Mutational analysis of an antibody Fv designed against an archaeal CRM domain

The target was a CRM domain-containing protein from a Euryarchaeota archaeon.

Target sequence: MSNIPERIRLMASDSRLQVTVRVGKSGLTESVSQELEAQLVRNEVVKAKLNRGLAQDSAARELLWRQLEEAASARLVMARGNVAVFWRR

Starting Fv, numbered sequentially along each chain: VH: DVQLVESGGGLVQPGGSRKLSCSASGFEFDDFLMHWVRQAPEKGLEWVAYIFKDGTTKYYADTVKGRFTISRDDPKNTLFLQMTSLRSEDTAMYYCVRNVNRASPDPNMFWGQGTTLTVSS VL: DIVMTQATSSVPVTPGESVSISCRSSKSLPNVDPNLFLYWFLQRPGQSPQLLIYRASNRASGVPDRFSGSGSGTAFTLTISRLEAEDVGVYYCMQIGGEPPTFGAGTKLELK

Structure prediction before any mutation:
């Protein structure tokens, strides 16, 4: 059961939503977390992307997304490959 | 005012089962990641489990994995810990914990008063 | 599991002094700044724990500014300046970023 509104899920899956946060070679840093948090104050959804090869496998990638969710006080809406969309209620 | 009230503890025999409840009020329950944390008598804190806001993503300490199940009923503002195959080392005060959420108007972490489980013959 | 080590189990203190409490993690999380997931708690006698510091250095709401946290890599410190009698109790560090989250064993501050 999900408590994410359908409107938010539709926004998250819209192919026009651009990546505006990137987790680069340095990984999940305080500045990446602060940037995501700040963008979520201004925008209902934010799409983030992991640098290729940052996560060793799909389990490591999932953990990294949950770590980012926790660090930025965000809500993970969806993740697909190296991209994920976050929401702040 | 934020309240977390744990219940369901008490005396249980080894090998037994018990379900703890945590009744939440005064905040938007579904906005928060929730934990169970326990503290054996005269010992330190031990993390037990947490459940994400989605209600399906769950993690457990190795010491309880396979025996304990965390769950939440967001419409009823209730967190649960279903415990089976209880052992004497599960004897502890069990705390319900609301994680910090800076996106909330009330962002602070909050701990309940705890409920005591005693596993003894 | 990441083991959080608080090397000192007990520190006798006097109101007005400054005291530092250490916490060290056994390893770093891959590709994350460990400061993001380092928490400090105080458990006063007979009470539930309360959060003091999150993200290694951020004070929780309502926590006096005499409490400060710092950290680098695997080493973290909580500092209490101008200690007050009400600051006695057991201090725990915790990391929440790894699987599983883990606490240190605690450092007890008690009046001389």
């Amino acid at each position: 059961m999900s408590n994410i509104p359908e409107r938010i899920r539709l926004m998250a899956s819209d192919s026009r939503l651009q990546v505006t946060v990137r987790v680069g070679k340095s990984g999940l840093t305080e500045s990446v977390s602060q940037e995501l948090e700040a963008q979520l104050v201004r925008n209902e959804v934010v799409k983030a992307k992991l640098n290729r090869g940052l996560a060793q496998d799909s389990a490591a990638r999932e953990l990294l997304w949950r770590q980012l969710e926790e660090a930025a006080s965000a809500r993970l809406v969806m993740a697909r490959g190296n991209v994920a969309v976050f929401w702040r209620r | 005012d934020v309240q977390l009230v744990e219940s369901g503890g008490g005396l249980v025999q080894p090998g037994g089962s018990r379900k703890l409840s945590c009744s939440a009020s005064g905040f938007e329950f579904d906005d928060f990641l929730m934990h169970w944390v326990r503290q054996a008598p005269e010992k330190g804190l031990e993390w037990v489990a947490y459940i994400f806001k989605d209600g399906t993503t769950k993690y457990y300490a190795d010491t309880v994995k396979g025996r304990f199940t965390i769950s939440r009923d967001d419409p009823k503002n209730t967190l649960f810990l279903q415990m089976t195959s209880l052992r004497s080392e599960d004897t502890a005060m069990y705390y319900c914990v609301r994680n910090v959420n800076r996106a909330s108007p009330d962002p602070n972490m909050f701990w309940g008063q705890g409920t005591t489980l005693t596993v003894s013959s | 599991d990441i083991v959080m080590t608080q090397a000192t189990s007990s520190v006798p203190v006097t109101p007005g002094e400054s005291v530092s409490i250490s916490c060290r993690s056994s390893k770093s999380l891959p590709n994350v700044d460990p400061n993001l997931f380092l928490y400090w708690f105080l458990q006063r006698p007979g009470q539930s724990p309360q959060l003091l510091i999150y993200r290694a250095s951020n004070r929780a709401s309502g926590v006096p500014d005499r409490f400060s946290g710092s950290g680098s890599g695997t080493a973290f410190t909580l500092t209490i300046s101008r200690l007050e009698a009400e600051d006695v109790g057991v201090y725990y560090c915790m990391q929440i970023g790894g699987e599983p989250p883990t606490f240190g064993a605690g450092t007890k501050l008690e009046l001389k």

All structures and outcomes described here were computed predictions, and none was a laboratory measurement.

The first step was VL N31L+R55Y. In CDR-L1, N31 formed a main-chain hydrogen bond with target L28 and lay against target L54, bonding to its backbone. In CDR-L2, R55 paired with target E30 and bonded to the backbone of target A71. Predicted affinity fell sharply relative to the starting design, and the complex could no longer be modelled with confidence. Losing the amide or the positive charge may have been responsible, but the two could not be separated.

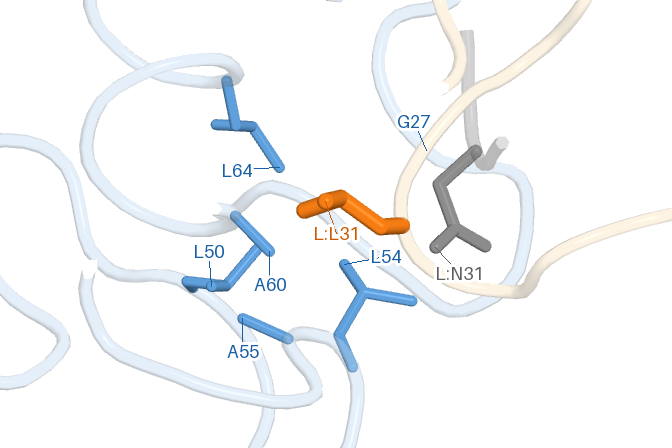
VL N31L near target G27, L54 and L64, with the old side chain in gray, the new one in orange and target residues in blue. The close-ups each come from a single predicted structure, whose polar contacts are dashed; a bond that most other predictions lack is treated as absent in the text.

The next step, VH F52T+VL Y39D, replaced a CDR-H2 ring resting on target R66 and a CDR-L1 tyrosine hydrogen-bonded to target E70. It was predicted to impair binding severely, and no reliable docking emerged. Threonine offers less surface than phenylalanine, and an aspartate near E70 could be repelled, so either mutation might have contributed.

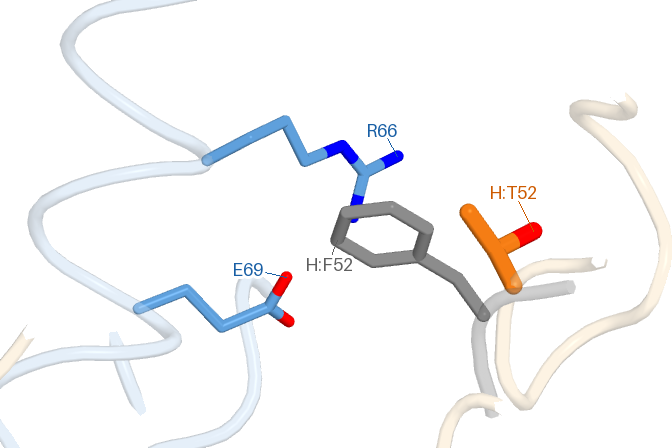
VH F52T near target R66 and E69, with the variant laid onto the earlier design's pose.

VL L36N altered a CDR-L1 leucine that lay against target L28 and E30. This single mutation was predicted to be highly damaging and again left the Fv's placement uncertain. A polar amide was probably a poor substitute for leucine against the nonpolar L28 side chain. The starting design remained the running best.

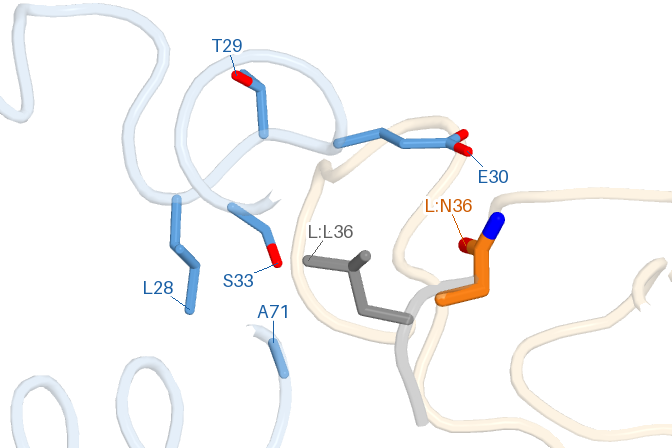
VL L36N near target L28, E30 and A71, with the variant laid onto the earlier design's pose.

VL L38F+S57K changed positions in CDR-L1 and CDR-L2 that had no stable contact with the target. The pair was predicted to improve binding and became the running best. Neither new residue engaged the target, but the contacts around target E70 shifted. VH L33 and F52 now packed against it, while its hydrogen bonds with VH N99 and VL Y39 and its contact with VL F37 disappeared. VH K53 also reached target E69. An indirect adjustment of the loops seemed likely, though it could not be assigned to either mutation.

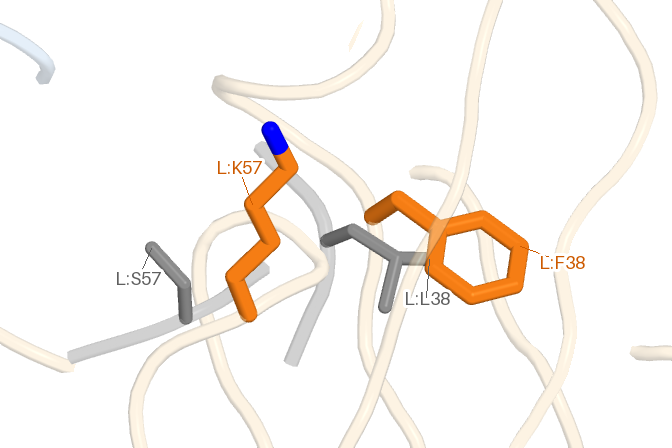
VL L38F+S57K, with no target residue close enough to be drawn.

VH T57V removed the hydroxyl from a CDR-H2 residue that both hydrogen-bonded to target R66 and packed against it. Predicted affinity decreased markedly. Valine only grazed R66, and VH F52 and K53 lost their packing on target E70 and E69, respectively. Because valine and threonine are nearly the same shape, the hydroxyl was probably what held this part of the loop against the arginine.

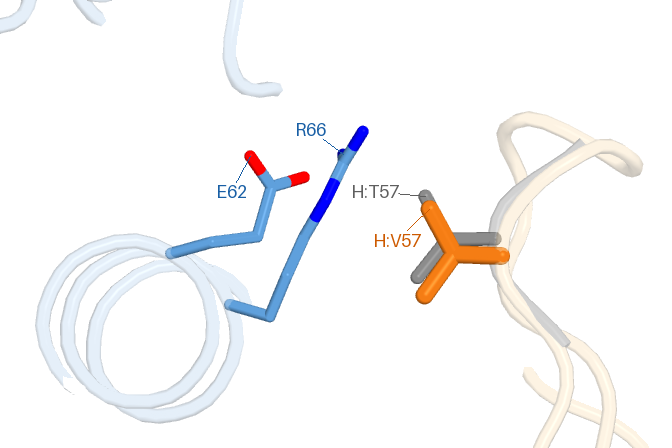
VH T57V beside target E62 and R66.

In CDR-H1, VH D31T replaced an aspartate that formed salt bridges with target R75 and R89. The mutation was predicted to diminish binding. Threonine made no lasting contact, VH L33 and F52 left target E70, and the positive VH K53 came close to the equally positive R75. The acid had probably helped to offset this basic patch and keep the neighbouring loop in register.

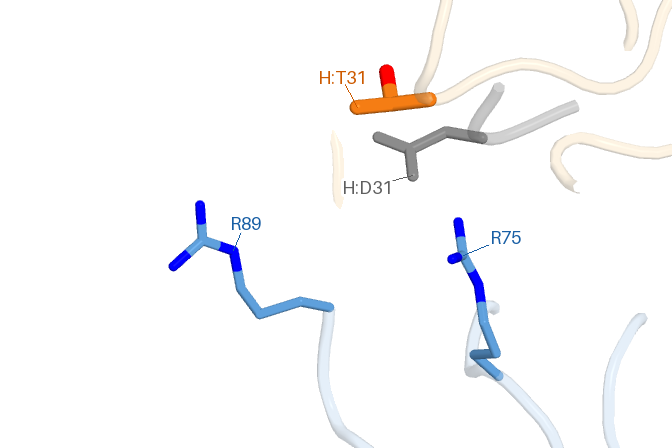
VH D31T beside target R75 and R89.

VH L33T+T57Q combined mutations at the CDR-H1 leucine on target E70 and the threonine bonded to target R66. A large loss of affinity was predicted. Neither replacement held on to the target, and the salt bridges from VH K53 to E70 and from VH D54 to R66 also broke. Threonine may have been too short at position 33, or glutamine too long and flexible at 57, despite being polar.

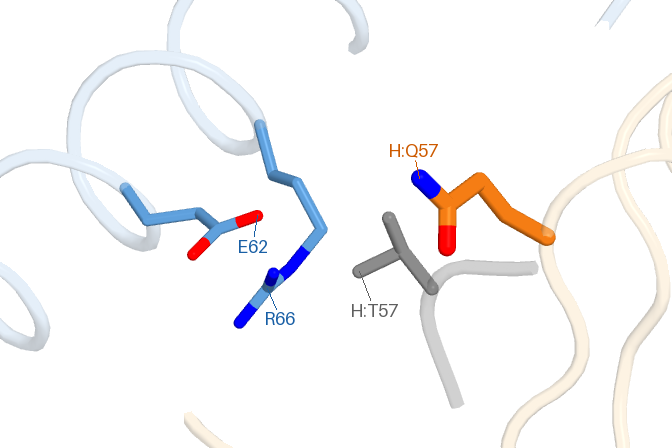
VH T57Q beside target E62 and R66.

VH D31A+VL R55I removed the acid paired with target R75 and R89, along with the arginine bonded to the backbone of target A71. This step was predicted to impair binding. Alanine had no steady partner and isoleucine only brushed target E30, although VL K57 formed a salt bridge with that glutamate. Neither nonpolar side chain could reproduce the earlier polar bonds, and the lysine apparently did not make up for them.

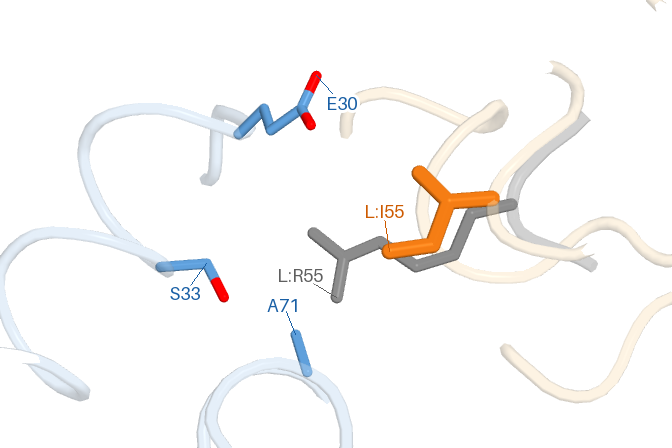
VL R55I near target E30, S33 and A71.

VH L33Y put an aromatic ring in place of the leucine that packed on target E70. It was predicted to be strongly damaging. The tyrosine instead packed on target E69 and hydrogen-bonded to it. Other contacts appeared, but VH D30 and D31 lost their bonds to target R75, and VH F52 left E70. Reaching E69 may have pulled CDR-H1 out of position, at a cost the new contacts did not repay.

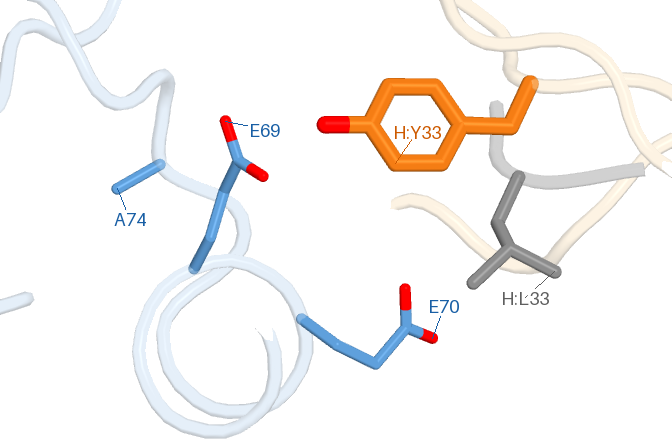
VH L33Y near target E69, E70 and A74.

VL F37Y added a hydroxyl to the CDR-L1 ring lying against target L28 and Q67. Predicted affinity dropped steeply. The tyrosine stayed on Q67 and gained a hydrogen bond to its backbone, but no longer touched L28. One plausible explanation was that burying a polar group in this snug site cost more than the bond returned.

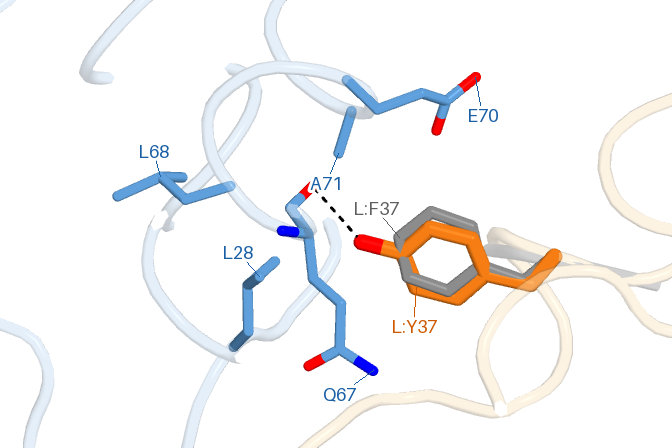
VL F37Y among target L28, Q67, E70 and A71.

VH L33W+N101D changed the leucine on target E70 together with a CDR-H3 asparagine hydrogen-bonded to target S73. The combination was predicted to diminish binding. Tryptophan kept the E70 contact, but VH F52 lost its packing there and VH K53 its salt bridge, while the aspartate scarcely reached S73. Crowding by the large ring or the weakened S73 contact could each have played a part.

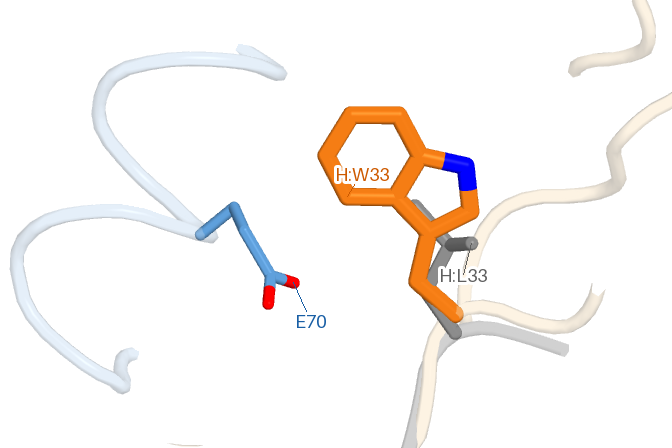
VH L33W beside target E70.

VL N58D introduced a negative charge at a CDR-L2 position with no regular target partner. It was predicted to boost binding and joined VL L38F+S57K in the running best. The aspartate made no stable contact either. Elsewhere, VH R102 bonded to the backbone of target A71, VL F37 packed on A71, and VH A103 met target R88, while VH N101 and A103 gave up hydrogen bonds to target S73. The benefit appeared indirect, and the contacts did not reveal its cause.

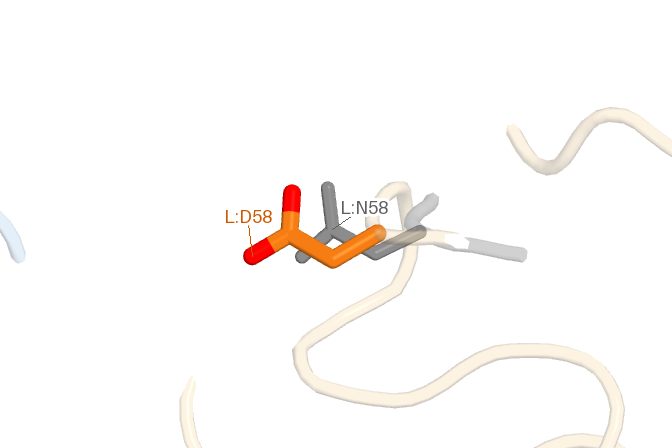
VL N58D, with no target residue near enough to be shown.

VH F32H exchanged a CDR-H1 ring that did not persistently touch the target. The mutation was predicted to be tolerated, with essentially no change in affinity, and was not retained. Histidine also stayed clear of the target. The salt bridges from VH D30 to target R75 and from VH D31 to target R89 lapsed, suggesting that individual pairings in this patch were dispensable.

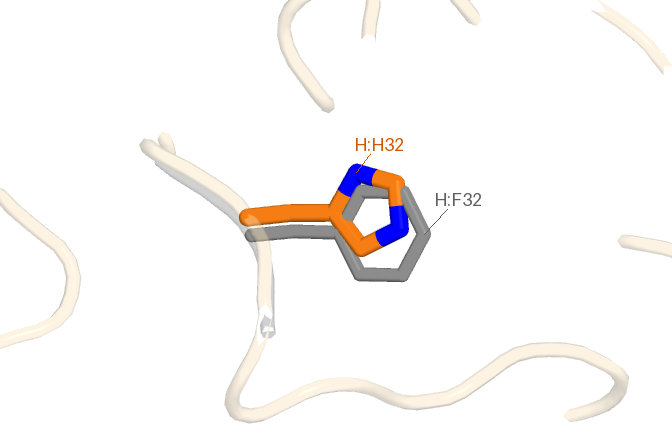
VH F32H, with no target residue within drawing range.

VH T57W+VL N31Y placed large aromatics at the threonine on target R66 and the asparagine bonded to target L28 and L54. The step was predicted to impair binding greatly. Tryptophan bonded to and packed on target E62 instead of R66. Tyrosine kept the L28 main-chain bond and the L54 packing, but lost the bond to the L54 backbone. VH D30 also released target N3, R75 and R89, suggesting that one or both rings had shifted the Fv.

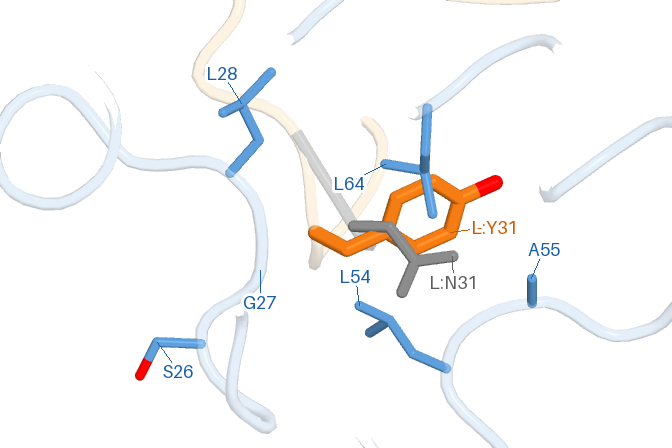
VL N31Y near target G27, L28, L54 and L64.

VH Y59M+VL G97L replaced a CDR-H2 tyrosine packed on target L63 and a CDR-L3 glycine whose backbone bonded to target Q67. Predicted affinity decreased. Methionine did not maintain the L63 contact, whereas leucine preserved the backbone bond. Loss of the ring's flat surface was the more visible explanation, although strain from replacing glycine could not be excluded.

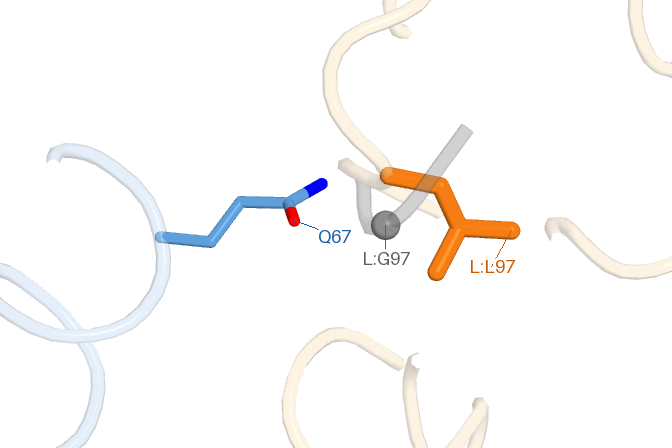
VL G97L beside target Q67.

VL P100H+P101V replaced adjacent CDR-L3 prolines, neither in steady contact with the target. The pair was predicted to be advantageous and was carried into the running best. The new residues also remained off the interface. VL F37 traded target L28 for E70, and the hydrogen bonds from VL G97 to target Q67 and from VH R102 to target A71 were lost. Removing the prolines may have relaxed the loop, but the contacts alone did not explain the gain.

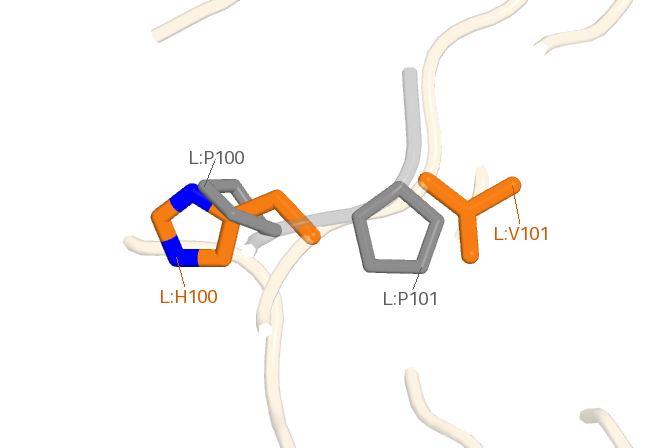
VL P100H+P101V, with no target residue close enough to appear.

VH D30N+D31Y neutralized two CDR-H1 acids. D30 contacted target N3, bonded through its backbone to target R75 and paired with target R89, while D31 formed salt bridges with both arginines. Predicted affinity was about unchanged, and the running best stood. Asparagine kept the backbone bond and made another hydrogen bond to R75, while tyrosine only skimmed the arginines. Neutral hydrogen bonding may have partly compensated, so the charges were not essential in this combination.

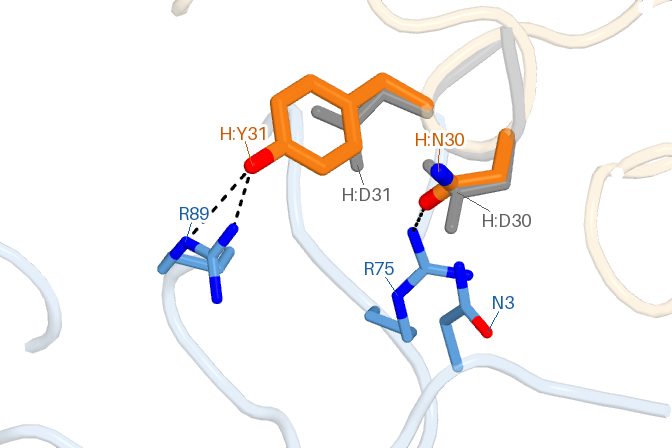
VH D30N+D31Y near target N3, R75 and R89.

The best design overall carried VL L38F+S57K+N58D+P100H+P101V and an unchanged VH. Its interface was modelled confidently, and its predicted affinity was far above that of the starting design.

Final Fv: VH: DVQLVESGGGLVQPGGSRKLSCSASGFEFDDFLMHWVRQAPEKGLEWVAYIFKDGTTKYYADTVKGRFTISRDDPKNTLFLQMTSLRSEDTAMYYCVRNVNRASPDPNMFWGQGTTLTVSS VL: DIVMTQATSSVPVTPGESVSISCRSSKSLPNVDPNLFFYWFLQRPGQSPQLLIYRAKDRASGVPDRFSGSGSGTAFTLTISRLEAEDVGVYYCMQIGGEHVTFGAGTKLELK

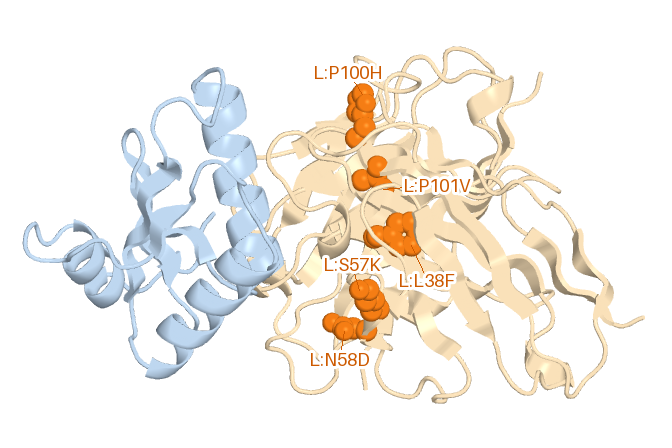
The final complex, with the target in pale blue, the binder in pale orange and side chains that differ from the start as orange spheres.

On the VL side, the predictions favored nonpolar packing, with V32 and L36 on target L28 and an unhydroxylated F37 on target Q67, E70 and A71. Beside these, the amide-bearing VL N31 bonded to the target backbone, and the positive VL R55 met target E30. On the VH side, they favored leucine at 33 and an aromatic at 52 around target E70, and tyrosine at 59 on target L63. VH K53, D54 and R102 supplied opposite charges for target E70, R66 and E37, respectively. The small hydroxyl-bearing VH T57 was preferred to every replacement tried, although its R66 contact did not persist in the final model. Acids at VH 30 and 31 suited target R75 and R89, with some room for substitution.

The predictions argued against polar groups at VL 36 and 37, larger rings at VH 33, and an isolated loss of the charge at VH 31 or the hydroxyl at VH 57. New hydrogen bonds did not guarantee a benefit. Every predicted gain came from keeping the contacting residues and changing VL loop positions that had no steady contact with the target.